Side-chain requirements of a minibinder against a HicB family antitoxin

A surface that mixes exposed backbone, nonpolar side chains and carboxylates poses a compound problem: a partner has to satisfy hydrogen bonds and cover hydrophobic patches without burying an unpaired charge. The site considered here is such a surface, on a type II toxin-antitoxin system HicB family antitoxin from Desulfovibrionaceae. All structures and binding outcomes below are computed, not measured.

Target sequence: MLYYFSVFTPVMEGGYAITFPDIPEALSQGETLQECLENAEDILSIAVEEYAAARRELPSACSLEQAKSHAAAMQAESGAVGESFIQLVQAPGVDTTPVRINISLPKCVLENIDRKARALGVNRSRFLADAAMRCA

Starting minibinder, 77 residues: MSELLEEFLSLSLAERLAILRAAAAESGVDLAPPFFVVDPAGGLYVKIRDRGRVVYLPLEPPYEEFRRGKIRPRRRQ

In the starting model, the binder's first strand pairs with the target through backbone hydrogen bonds, from F35 to target L27 and from V37 to target E25. Between them, binder F36 lies against target E25, A26 and the helix bearing I46, A47, E50 and Y51. From the binder's second strand, K47 and R49 form salt bridges with target E50 and D42, respectively, while its helices contribute L9, L13 and L17. Each step introduces one or more substitutions into the best binder so far, the incumbent, and is judged against it.

With A32→I, the binder is predicted to hold the target more firmly. Position 32 lies in the loop before the first strand, and neither alanine nor isoleucine makes a persistent target contact there, so the contacts do not explain the gain. The variant becomes the incumbent.

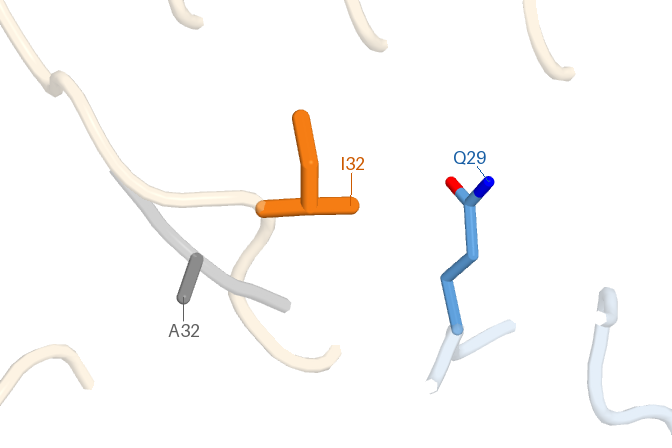
A32→I near target Q29, with the old binder laid onto the new pose, the old side chain in gray, the new one in orange and the target residue in blue. Throughout, dashed lines are the polar contacts of just the one model drawn; the description keeps to bonds found in a majority of the models.

L13→I + K70→R weakens predicted binding. In the binder's second helix, L13 rests against target T9, A17, M74 and E77, and its backbone hydrogen bonds to E77. Isoleucine retains target A17 and M74 and adds T19 and S78, but both it and binder A14 lose their backbone bonds to target E77. Loop position 70 has no stable contact either way, which points toward position 13 without isolating it. Neither substitution is kept.

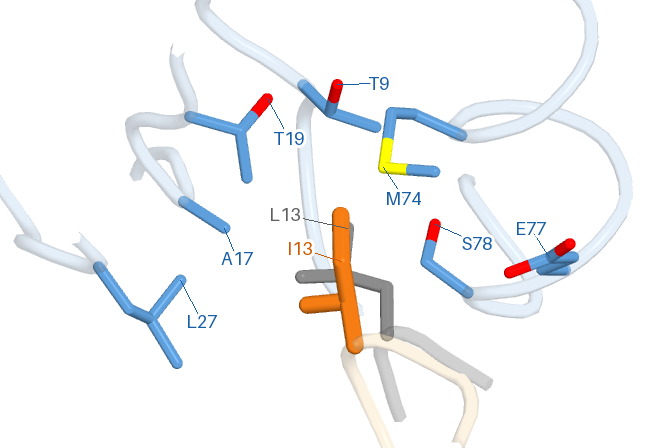
L13→I among target T9, A17, T19, M74, E77 and S78.

In the F36→M variant, the modelled interaction with the target is weakened. Methionine preserves most of the ring's packing from the first strand but loses target A26, while binder V38 gains contact with target E50. The flexible chain may fill this site less well in the present background, and phenylalanine stays.

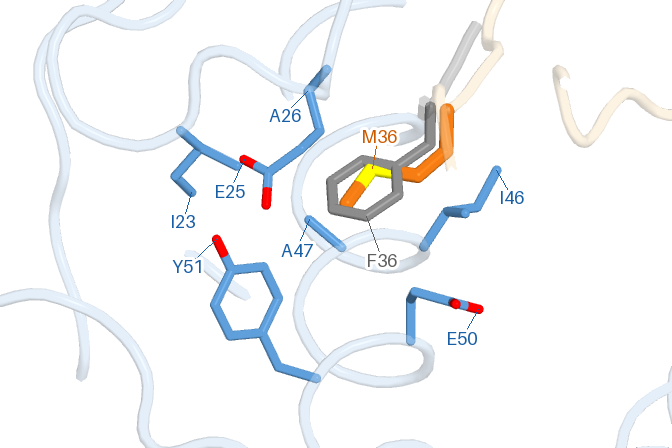
F36→M beside target E25, A26, I46, A47, E50 and Y51.

The next step, K47→S, is a large predicted regression from the incumbent and is discarded. In the incumbent, this second-strand lysine lies along target E50 and forms salt bridges with target E50 and D130. With serine, the binder cannot be placed reliably. A short, neutral side chain presumably lacks both the reach and the charge to engage these carboxylates.

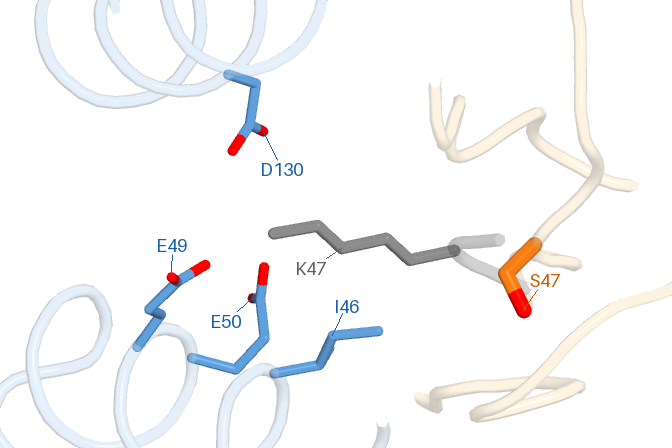
K47→S laid onto the earlier design's pose, with target I46, E49, E50 and D130.

With Y56→F in place, the binder is expected to bind the target about as before. The third-strand tyrosine contacts target L120 and hydrogen bonds to target D130, whereas phenylalanine only grazes target D130 and R134. That hydrogen bond appears to contribute little, and the incumbent is unchanged.

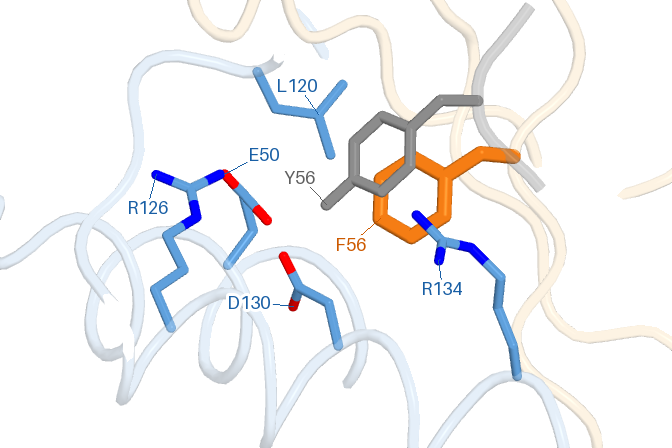
Y56→F with target E50, L120, R126, D130 and R134.

R53→Q leaves the design a weaker predicted binder and is not retained. Both side chains at this third-strand position merely brush target R134. Elsewhere, the backbone bond to target L27 passes from binder F35 to P34, P34 loses target I43, and binder F36 loses target A26. The cost may therefore be indirect, arising from altered strand pairing.

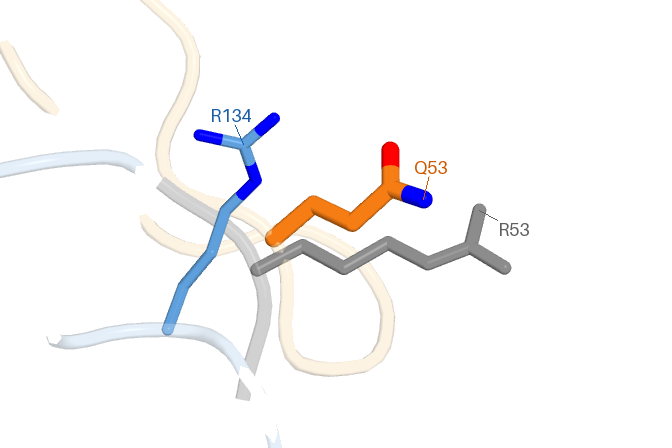
R53→Q near target R134.

With V37→A, the binder is predicted to hold the target about as firmly. This first-strand position keeps its backbone hydrogen bond to target E25, and alanine also sits against that residue. Because the bond uses main-chain atoms, valine's branches seem dispensable. With no clear gain, the incumbent keeps valine.

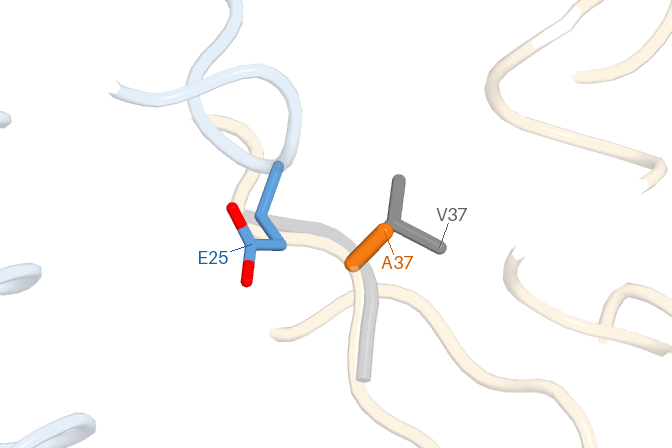
V37→A beside target E25.

L13→R greatly weakens predicted binding and is rejected. Leucine's contacts with target T9, A17, M74 and E77 give way to a complex with no dependable arrangement. Although target E77 offers an opposite charge, the partly nonpolar patch probably accommodates a long, charged side chain poorly.

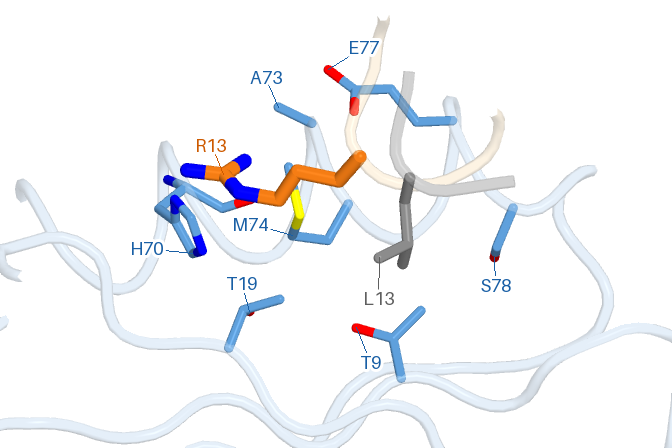
L13→R laid onto the earlier design's pose, with target T9, T19, H70, A73, M74, E77 and S78.

In the A14→V variant, the computed interaction is roughly preserved. Alanine, in the second helix, forms a main-chain hydrogen bond with target E77, while valine only skims target E77 and S78. Binder R74 also loses target E13. These contacts appear expendable, but the variant does not displace the incumbent.

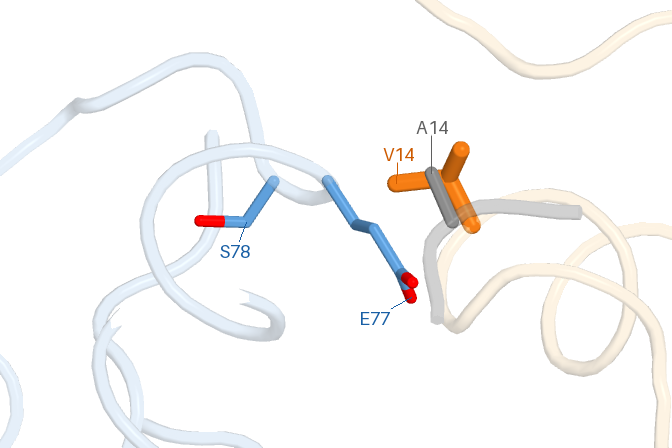
A14→V near target E77 and S78.

The step V37→N is a predicted regression from the incumbent and is dropped. Like alanine, asparagine keeps the backbone bond to target E25 and lies against it. Binder R53 and Y56 gain contacts with target A136 and R134, respectively, and binder A14 loses its bond to target E77. Since alanine is tolerated, the penalty may come from introducing a polar amide more than from removing valine.

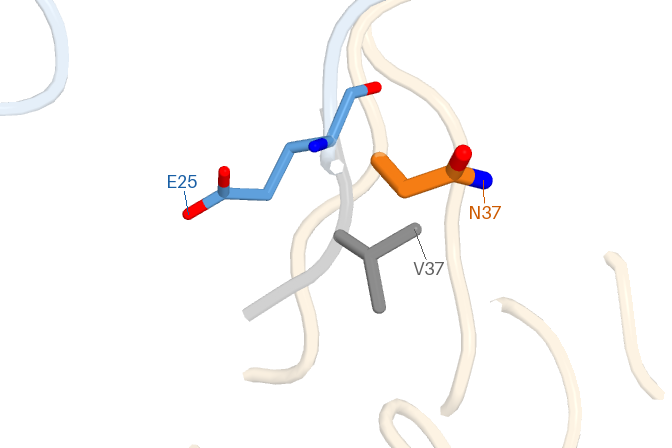
V37→N beside target E25.

Once K47→R is introduced, the binder is predicted to bind the target more tightly. Lysine bridges to target E50 and D130; arginine bridges to target E49 and E50 and extends the packing to target I46. Its broad guanidinium group plausibly suits adjacent carboxylates, consistent with the loss seen with serine. Binder V38 gains target E50, while binder L13 loses target T9 and A17 and binder A14 loses its bond to target E77. The new incumbent carries A32→I + K47→R.

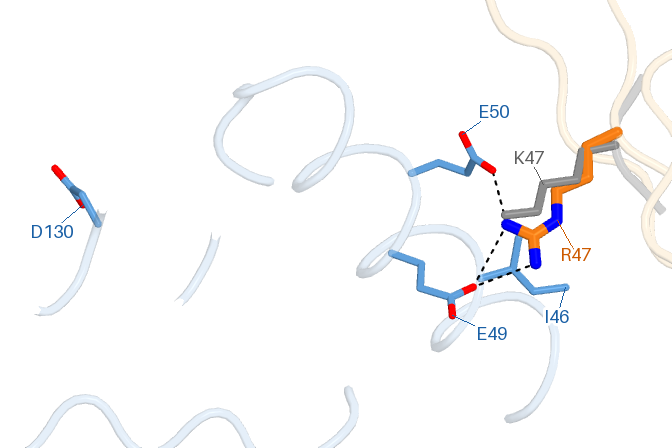
K47→R with target I46, E49, E50 and D130.

L9→D + L13→Q leaves the design a far weaker predicted binder, with no reliable placement, and is discarded. In the incumbent, first-helix L9 covers target P24 and E25, and L13 now rests on target L27 while keeping its backbone bond to target E77. Aspartate could be repelled by target E25, and glutamine makes a nonpolar contact polar, but their effects cannot be separated.

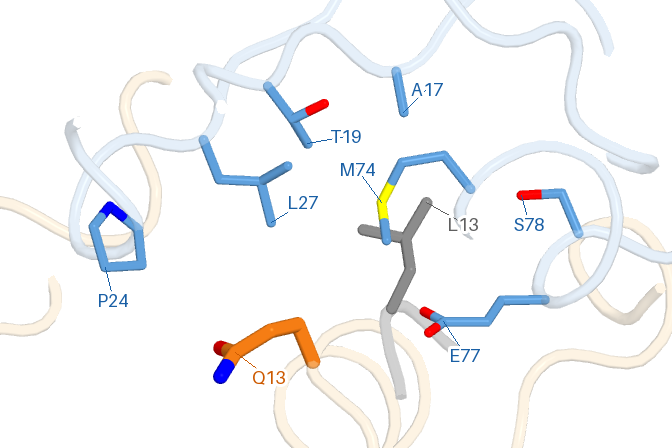
L13→Q laid onto the earlier design's pose, with target A17, T19, P24, L27, M74, E77 and S78.

With L13→Y + A14→D, the binder is predicted to hold the target much less firmly, and neither substitution is kept. The variant has no trustworthy bound geometry. Tyrosine may be too bulky where leucine meets target L27, and aspartate puts a negative charge where alanine lightly touches target E77. Either or both could be responsible.

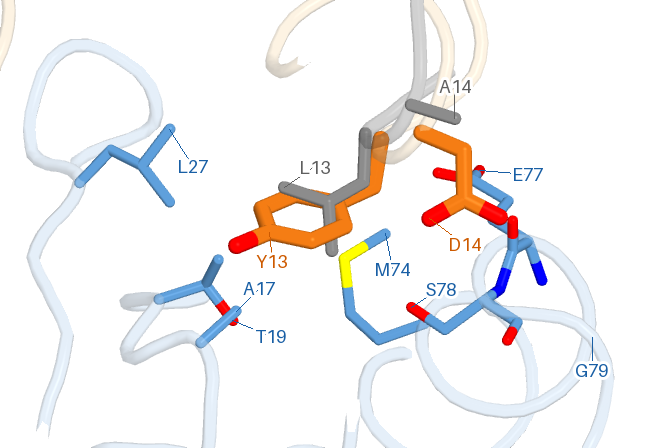
L13→Y + A14→D laid onto the earlier design's pose, with target A17, T19, L27, M74, E77, S78 and G79.

P34→A has essentially no effect on predicted binding. The loop proline lies against target I43 and I46; alanine, which has a backbone NH, instead hydrogen bonds to the main chain of target L27. Binder P33 loses target S28 and Q29, and binder L13 returns from target L27 to T9 and A17. The exchanges seem to balance, and the incumbent stands.

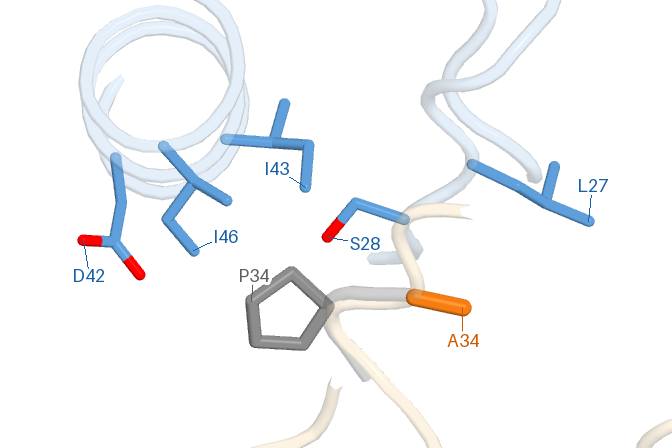
P34→A with target L27, S28, D42, I43 and I46.

In the L13→F variant, the modelled interaction is greatly weakened. Leucine contacts target L27 and E77, whereas phenylalanine yields no well-defined complex. This lone substitution suggests that hydrophobicity is insufficient at position 13 and that size and shape also matter. Leucine is retained.

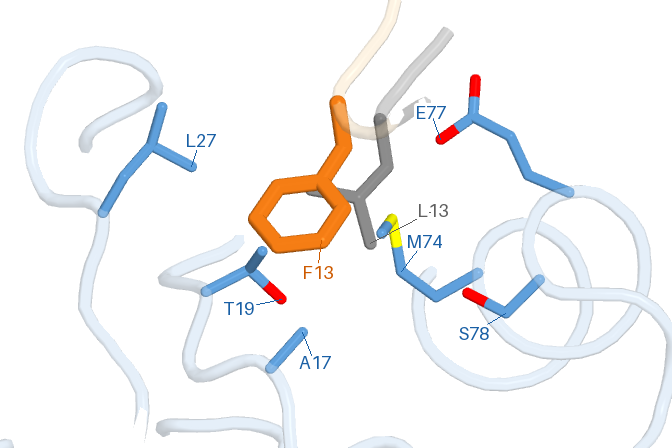
L13→F laid onto the earlier design's pose, with target A17, T19, L27, M74, E77 and S78.

The step L31→F + F36→M is a predicted improvement on the incumbent, and both substitutions are carried forward. Loop position 31 has no lasting target contact before or after. Methionine loses the ring's contact with target I23 but keeps E25, A26, I46, A47, E50 and Y51, and binder V37 gains packing against target E25. Earlier, F36→M alone lost target A26 and fared worse. The different result could reflect F31, the R47 background or both, so methionine itself cannot be credited.

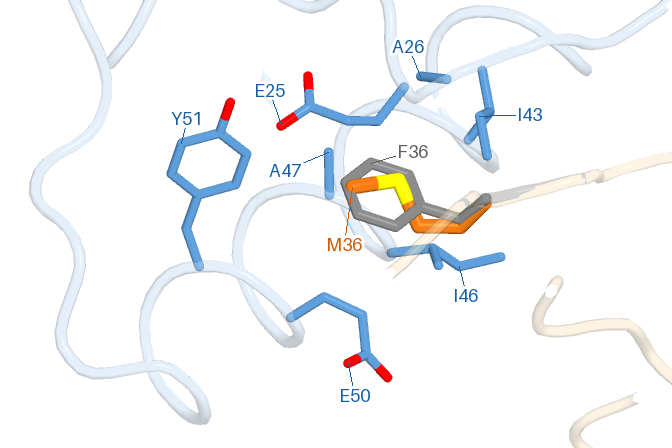
F36→M among target E25, A26, I43, I46, A47, E50 and Y51.

With P33→S + P34→A in place, the binder is expected to bind the target more loosely. The loop prolines cover target S28, Q29, I43 and I46. In the variant, serine hydrogen bonds to target S28 and contacts I43, and alanine bonds to the backbone of target L27. The binder shifts, however, and its F35 loses both hydrogen bond and packing with target L27, while its L9 loses target E25. Since P34→A alone was tolerated earlier, removing both prolines may loosen the approach to the strand. The pair is rejected.

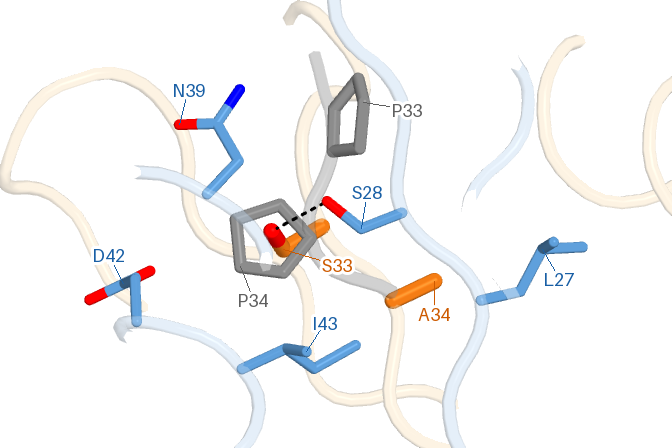
P33→S + P34→A, with the old binder laid onto the new pose, near target L27, S28, N39, D42 and I43.

V54→P + R75→P leaves the design about an equally good predicted binder. Neither third-strand position 54 nor loop position 75 engages the target consistently, with or without proline, which may explain the tolerance. Binder A14 gains a backbone hydrogen bond to target E77, but the variant is not adopted.

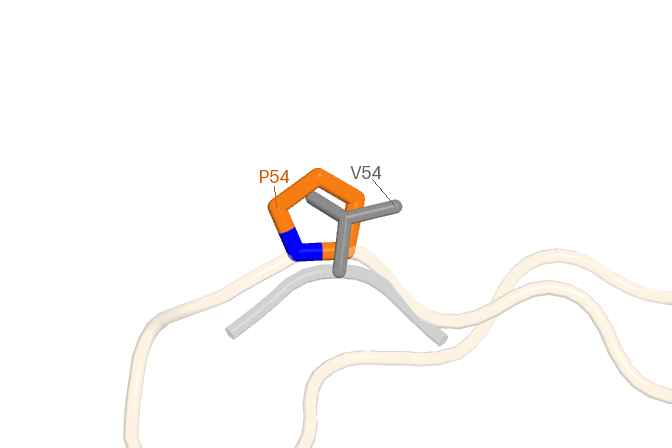
V54→P, with no target residue close enough to be drawn.

The best design overall carries L31→F + A32→I + F36→M + K47→R. Its predicted binding is far better than that of the starting design, and its interface is modelled with confidence.

Final sequence: MSELLEEFLSLSLAERLAILRAAAAESGVDFIPPFMVVDPAGGLYVRIRDRGRVVYLPLEPPYEEFRRGKIRPRRRQ

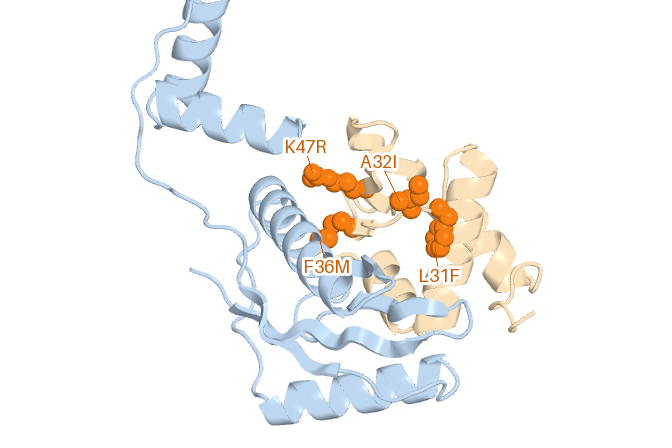
The whole final complex, with the target in pale blue, the binder in pale orange and side chains that differ from the start as orange spheres.

For this target, the predictions favor a binder strand that pairs through the backbone of positions 35 and 37 with target L27 and E25. Between them, position 36 presents a large nonpolar side chain to the target helix around I46, A47 and Y51, with the choice of phenylalanine or methionine depending on context. Position 37 accepts valine or alanine. Position 47 favors a long cation, with arginine preferred to lysine against target E49 and E50, and position 13 favors leucine over every replacement tried. The best design also has larger nonpolar residues at 31 and 32, for reasons the contacts do not reveal. Its model adds packing from binder L9 to target P24 and E25, and salt bridges from binder R49 to target D42 and binder D39 to target R56, none tested in isolation.

The predictions disfavor serine at binder position 47, arginine or an aromatic ring at 13, asparagine at 37, glutamine at 53, and replacing the prolines at 33 and 34 together. Aspartate at 9 or 14, close to target glutamates, is also suspect, although each was tried only alongside a substitution at 13.